Mutating an antibody Fv against a nucleotidyltransferase substrate binding protein

The target is a nucleotidyltransferase substrate binding protein: MEKLVQKLNDLKKAFKTLDEIINEDYSVIVRDATIQRFEYTFEILWKTIKEYLEKVEYVPCNSPKSCFREALREGLLSEEEAELCLEMLED

The starting heavy chain (HC) and light chain (LC), each numbered sequentially: VH: QVHLVQSGSELKKPGASVKVSCKASGYTLKYKLVKWVRQAPGQGLEWMGWIYPSLDDEAYAQGFTGRFVFSLDTSVDTAFLEISSLKTEDTGIYYCATHSGRKDSNGHLLEGGMDVWGRGTLVTVSS VL: QSVLTQPPSASGTPGQSVNISCSGSSSIIGGNYVYWYQQLPGTAPKLLIYRDDLRPSGVPDRFSGSKSDTSASLAISGLRSEDEADYYCATALVKNLRILFGGGTKLTVL

Co-folded model of the target and the binder:
Amino acid sequence: MEKLVQKLNDLKKAFKTLDEIINEDYSVIVRDATIQRFEYTFEILWKTIKEYLEKVEYVPCNSPKSCFREALREGLLSEEEAELCLEMLED
Amino acid sequence: QVHLVQSGSELKKPGASVKVSCKASGYTLKYKLVKWVRQAPGQGLEWMGWIYPSLDDEAYAQGFTGRFVFSLDTSVDTAFLEISSLKTEDTGIYYCATHSGRKDSNGHLLEGGMDVWGRGTLVTVSS
Amino acid sequence: QSVLTQPPSASGTPGQSVNISCSGSSSIIGGNYVYWYQQLPGTAPKLLIYRDDLRPSGVPDRFSGSKSDTSASLAISGLRSEDEADYYCATALVKNLRILFGGGTKLTVL
Repeated sequence: MEKLVQKLNDLKKAFKTLDEIINEDYSVIVRDATIQRFEYTFEILWKTIKEYLEKVEYVPCNSPKSCFREALREGLLSEEEAELCLEMLED
Repeated sequence: QVHLVQSGSELKKPGASVKVSCKASGYTLKYKLVKWVRQAPGQGLEWMGWIYPSLDDEAYAQGFTGRFVFSLDTSVDTAFLEISSLKTEDTGIYYCATHSGRKDSNGHLLEGGMDVWGRGTLVTVSS
Repeated sequence: QSVLTQPPSASGTPGQSVNISCSGSSSIIGGNYVYWYQQLPGTAPKLLIYRDDLRPSGVPDRFSGSKSDTSASLAISGLRSEDEADYYCATALVKNLRILFGGGTKLTVL
């Protein structure tokens, strides 16, 4: 429970960071940092969602797409957050 | 710059079918949740449901779980509402709606705010 | 059978202020963001207020939203004849992205 709560806090922080970086005018250095944080944050993002859904909502999901779909339906993700997740998945 | 262009008015008899289109211009519907809203003559707004093509998912409000079918063709960025076995009580204006982006000009997430609406398609069902 | 209750009508004169109420349960209003839509005669709805009290770009600051646990309010100051419209509150419920609309309030500006 405490471990899951910490993962959810990391998720919220990661979302805010990614949203800020993606919409920022930036130099080459900022762009490179954005790419590294994007890849790391995406893995944390969908796996944290998976753990929450399985342990708290009792909803299984075994892929990023299915986890995003179930998270949207459970209200863990907003519509705008789901859009960002899907854009990250295609990249 | 984001527009939803809906198909023109329809006059139908009971028992027929109708397919309303909602074409996006200025962005793609690929990653968007498209919402449908009905307004019967002289009545308020009624949420019908949504379709989310990138998640292979859709939902229908109670009362719309039969004769109403949402679909979307991402190759032409067009959402569709099909109503089969039309009844006179299906008469109304049908709107599609979505959001233009994740944040407004002040940097706040819209979080489900529908700031892009089609102009509506009037469907009239009469004998 | 709207779970969000609005008065069916409201009125005011140019230059005055008006409040349009939206009532519901704490789980519907207190627990969710409230949105307001303006529908001018013969037109599609327009987002007026989102997330309880935020205005989209282009909406004048004489429109404001507020919320309590069981009630939301749209305030319109400095009424103008072009404010004559139907006004709808809405909530977006957490699960399954359900949207609830109030029954609407017809505002007349005399």

All structures and binding effects here are computed predictions, not experimental measurements.

Round 1. HC L to W at position 33, HC R to E at position 102 and LC K to R at position 95 are together expected to hurt greatly. In the starting design, which serves as the template, HC L33 rests against target E79, while HC R102 and LC K95 form salt bridges with target E87 and E74, respectively. The mutant cannot be placed reliably. Charge repulsion at HC 102 is one possible cause.

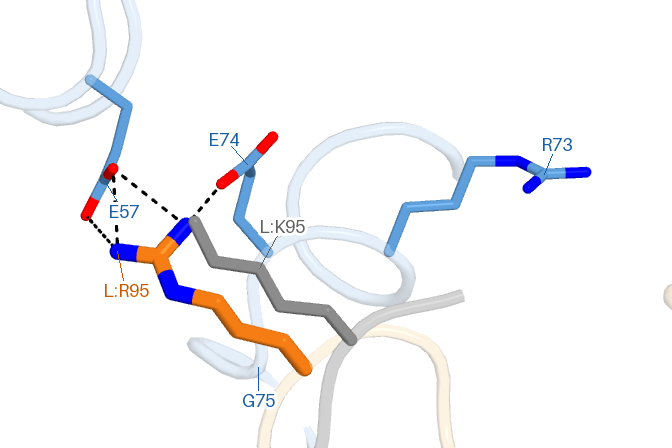
LC K to R at position 95 near target E57, R73 and E74, with the old side chain gray, the new one orange and the target blue. In every panel, a dashed line is a polar contact in that particular model; the description keeps to bonds found in a majority of the models.

Round 2. Combining HC Y to F at position 52, HC L to W at position 55 and LC L to W at position 97 is expected to hurt severely. The original residues cover a hydrophobic patch comprising target F68, L72 and L86. Tryptophans may be too bulky here, although there is no dependable model of the mutant complex to show it.

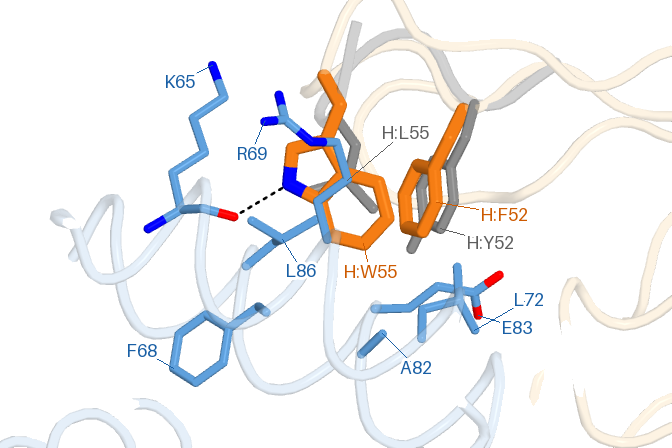
HC L to W at position 55 and Y to F at position 52, beside target F68, L72 and L86.

Round 3. HC L to D at position 110, HC G to E at position 112 and LC L to F at position 97 are expected to hurt badly. Both CDR-H3 positions lie by target E80, which hydrogen-bonds to the HC G112 backbone, and LC L97 contacts target L72. The new binding geometry is uncertain, but the added acids may be repelled by this acidic surface.

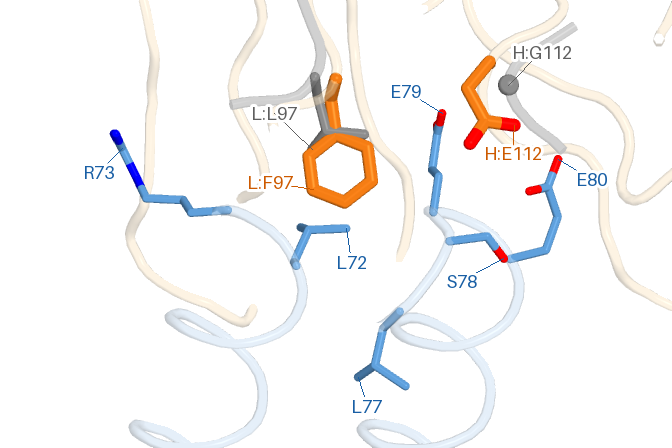
LC L to F at position 97 and HC G to E at position 112, overlaid on the template's pose near target L72, E79 and E80.

Round 4. Mutating LC V to L at position 94, in CDR-L3, is expected to make little difference. Packing against target G75 gives way to a hydrogen bond between the two backbones, and HC L109 gains contact with target E80. These changes seem to balance, and the template stays.

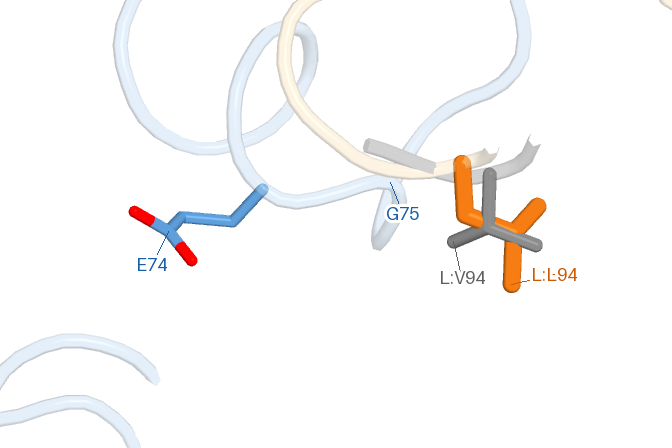
LC V to L at position 94, with target E74 and G75.

Round 5. Mutating LC V to K at position 94 is expected to help, and this design becomes the template. Valine sits against target G75, whereas lysine only grazes target L72 through G75, so direct contacts do not explain the gain. Longer-range attraction to the acidic surface may contribute.

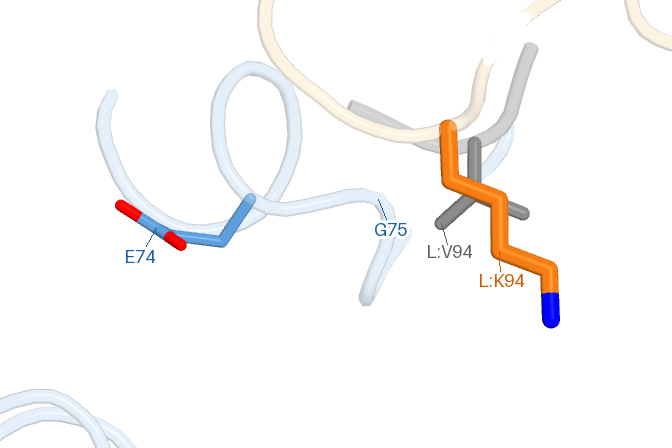
LC V to K at position 94, with target E74 and G75.

Round 6. In the HC, L to Q at position 33, R to K at position 102 and L to I at position 109 are expected to hurt substantially. HC Q33 still meets target E79, and HC I109 settles against target E80. However, HC R102 in this template bridges to target D19 and E87, while lysine holds no lasting contact. Arginine's reach and branched hydrogen-bonding group may matter beyond its charge.

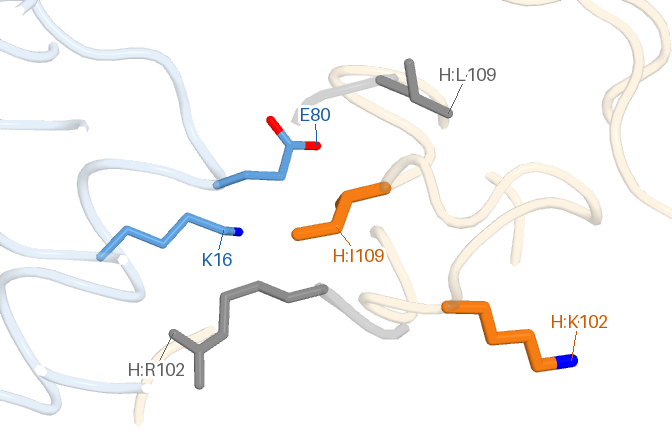
HC R to K at position 102 and L to I at position 109 near target K16 and E80, with the old binder overlaid on the new pose.

Round 7. The HC mutations L to R at position 33, H to F at position 108 and L to F at position 110 are expected to hurt greatly. Only HC L33, in CDR-H1, has a firm contact beforehand, with target E79. Arginine may fit poorly there despite its complementary charge, but no trustworthy pose is available to check.

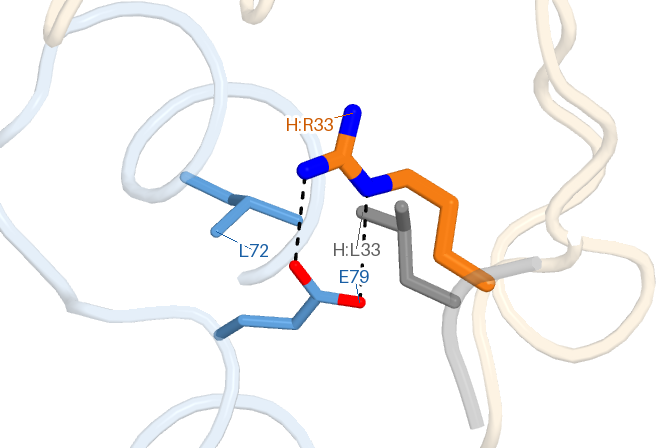
HC L to R at position 33, with target L72 and E79.

Round 8. Together, HC K to F at position 35, HC L to A at position 110 and LC N to D at position 96 are expected to hurt sharply. Phenylalanine cannot keep the salt bridge from HC K35 to target E79. LC N96 hydrogen-bonds to target R73, and whether aspartate does so is unclear because the mutant's placement is unresolved.

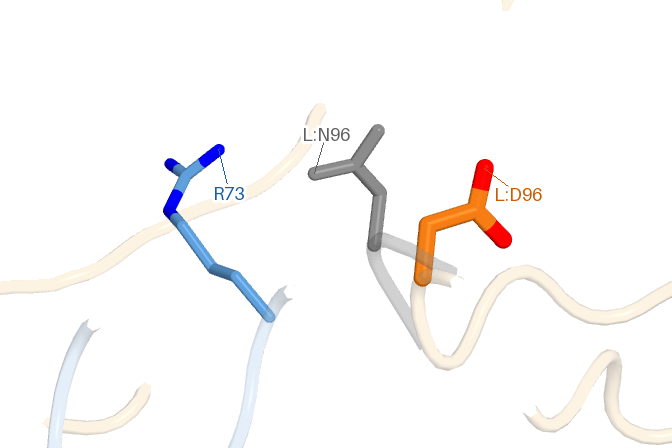
LC N to D at position 96, overlaid on the template's pose beside target R73.

Round 9. HC L to K at position 55, HC G to N at position 107 and LC K to R at position 95 are expected to hurt a great deal. HC L55, in CDR-H2, nestles against target F68, R69 and L86, HC G107 skims target K16, and LC K95 pairs with target E74. Burying a charge at HC 55 could be costly, though the new contacts cannot be reliably modelled.

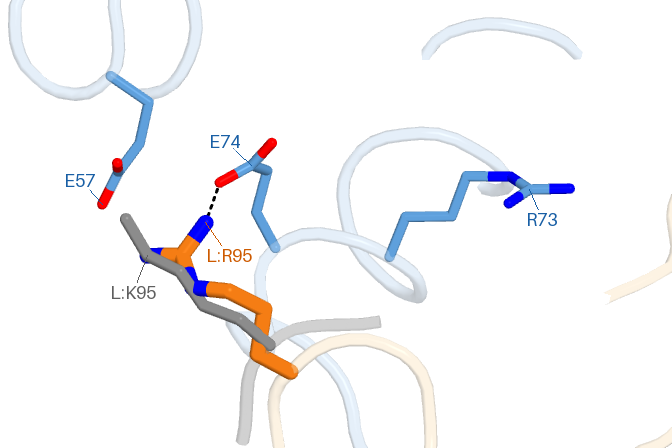
LC K to R at position 95, with target E57, R73 and E74.

Round 10. HC E to L at position 58, LC L to Q at position 97 and LC I to T at position 99 are expected to help, and all enter the template. LC Q97 keeps the packing against target L72 and adds a hydrogen bond to its backbone, which a leucine side chain cannot offer. HC 58 retains its backbone bond to target R73, and LC 99 still has no stable contact. Elsewhere, HC Y31 gains contact with target E83, and HC Y52 with target A82 and the E83 backbone. No single mutation can be credited.

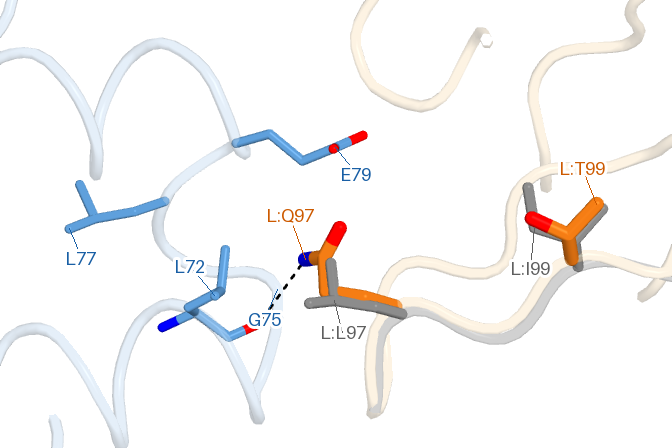
LC L to Q at position 97 and I to T at position 99, with target L72, G75, L77 and E79.

Round 11. With HC Y to M at position 52, the expected effect is neutral, so the template stands. Tyrosine covers target L72, A82 and L86 and bonds to the E83 backbone, while methionine only brushes them. A new hydrogen bond from LC Q97 to the target L77 backbone may compensate.

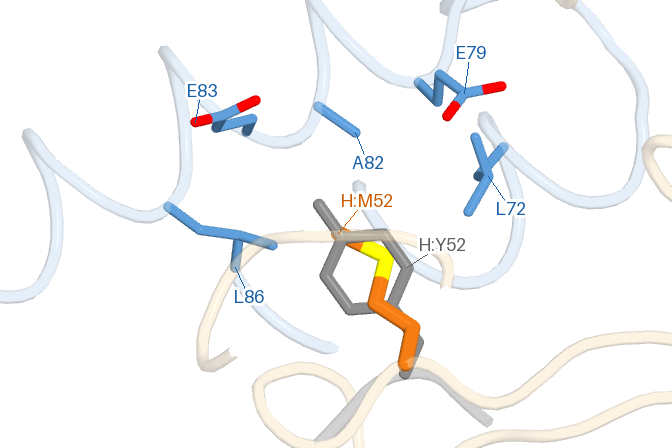
HC Y to M at position 52, with target L72, A82, E83 and L86.

Round 12. HC K to R at position 103, in CDR-H3, is expected neither to help nor to hurt, and is not kept. Lysine pairs with target E20 but lies near the like-charged K16; arginine pairs with target D19 instead. HC E111 gains a salt bridge to target K16, while HC L110 and E111 lose backbone bonds to target E80, suggesting an even trade.

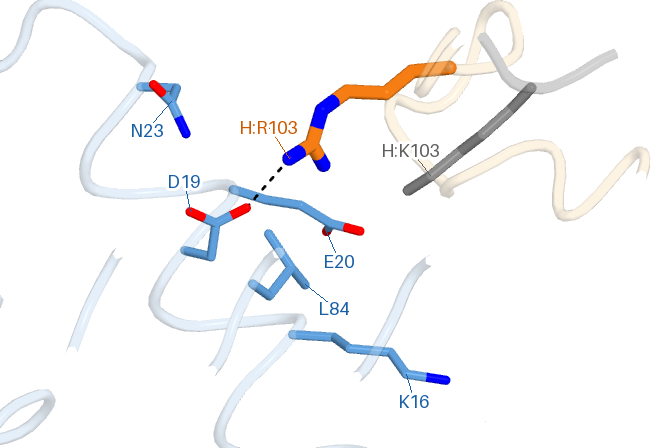
HC K to R at position 103, with target K16, D19 and E20.

Round 13. The combination of HC Y to W at position 31, HC Y to N at position 52 and LC N to G at position 96 is expected to hurt. HC W31 preserves packing but loses the hydrogen bond to target E90, and HC N52 scarcely reaches target L86. LC G96 gives up the bonds to target R73, and neighbouring LC K95 loses its bridge to target E74. Any of these losses could contribute.

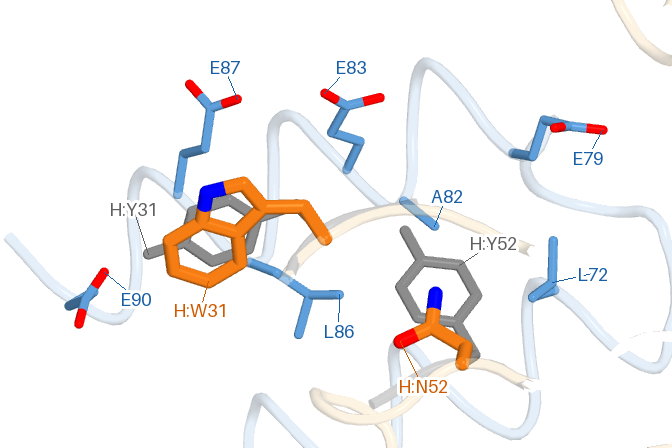
HC Y to W at position 31 and Y to N at position 52, with target E83, L86, E87 and E90.

Round 14. In the HC, K to R at position 30, A to V at position 59 and L to F at position 110 leave expected binding about level and are not adopted. HC R30 keeps the salt bridge to target E90, and HC F110 the backbone bond to target E80. Closer packing of HC V59 against target R73 brings no evident net benefit.

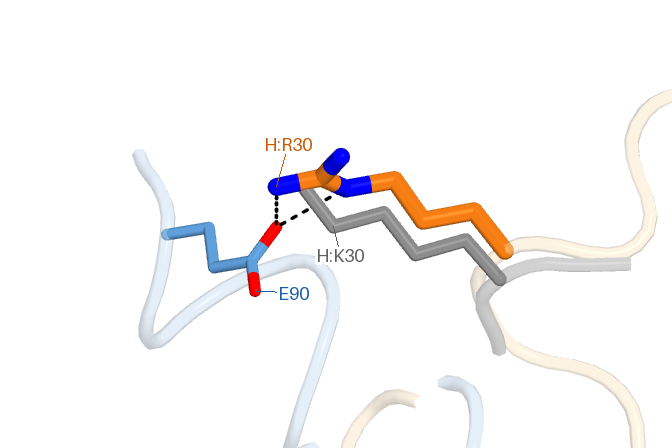
HC K to R at position 30, with target E90.

Round 15. The HC mutations L to M at position 33, Y to F at position 52 and G to Y at position 112 are expected to help, and are carried forward. HC M33 reaches target L72 as well as E79. HC F52 keeps its hydrophobic contacts but loses the bond to the target E83 backbone. At HC 112, a glancing contact with target E79 becomes a backbone bond to E80. HC L55 and L109 also gain packing against target L72 and L84, respectively, so better hydrophobic coverage may outweigh losses such as the bridge from HC K103 to target E20.

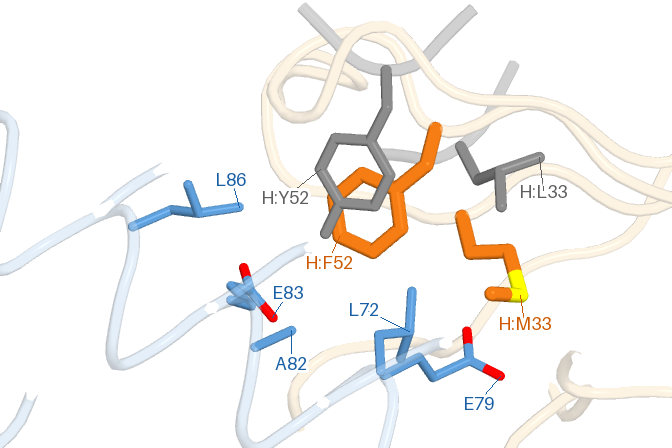
HC Y to F at position 52 and L to M at position 33, with target L72, E79, A82 and L86.

The round 15 design is the best overall, carrying HC M33, F52, L58 and Y112 with LC K94, Q97 and T99. Its interface is confidently modelled, and its mutations together are expected to help greatly relative to the start: VH: QVHLVQSGSELKKPGASVKVSCKASGYTLKYKMVKWVRQAPGQGLEWMGWIFPSLDDLAYAQGFTGRFVFSLDTSVDTAFLEISSLKTEDTGIYYCATHSGRKDSNGHLLEYGMDVWGRGTLVTVSS VL: QSVLTQPPSASGTPGQSVNISCSGSSSIIGGNYVYWYQQLPGTAPKLLIYRDDLRPSGVPDRFSGSKSDTSASLAISGLRSEDEADYYCATALKKNQRTLFGGGTKLTVL

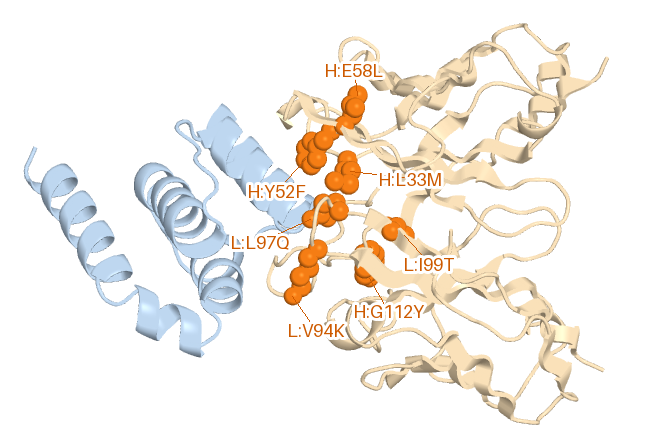
The whole final complex, with the target pale blue, the binder pale orange and side chains that differ from the start as orange spheres.

The predictions favor covering target F68, L72, A82 and L86 with well-fitted hydrophobic side chains: leucine at HC 55, flexible methionine at HC 33 and aromatic rings at HC 31 and 52, although methionine is tolerated at 52. At LC 97 they favor glutamine, which both packs and bonds to the target backbone.

Around this patch they favor complementary charges. HC K30, K32 and K35 meet target E90, E83 and E79, LC K95 meets target E74, and HC D56 and D57 meet target K65 and R73. LC N96 and the CDR-H3 backbone supply hydrogen bonds to target R73 and E80, respectively. Lysine at LC 94 is the only mutation expected to help when tested alone.

The choices to avoid are less certain, since each comes with other mutations: tryptophan or a positive charge at HC 33 or 55, aromatics at LC 97, added CDR-H3 acids facing the acidic target surface, and replacement of HC K35, HC R102 or LC N96.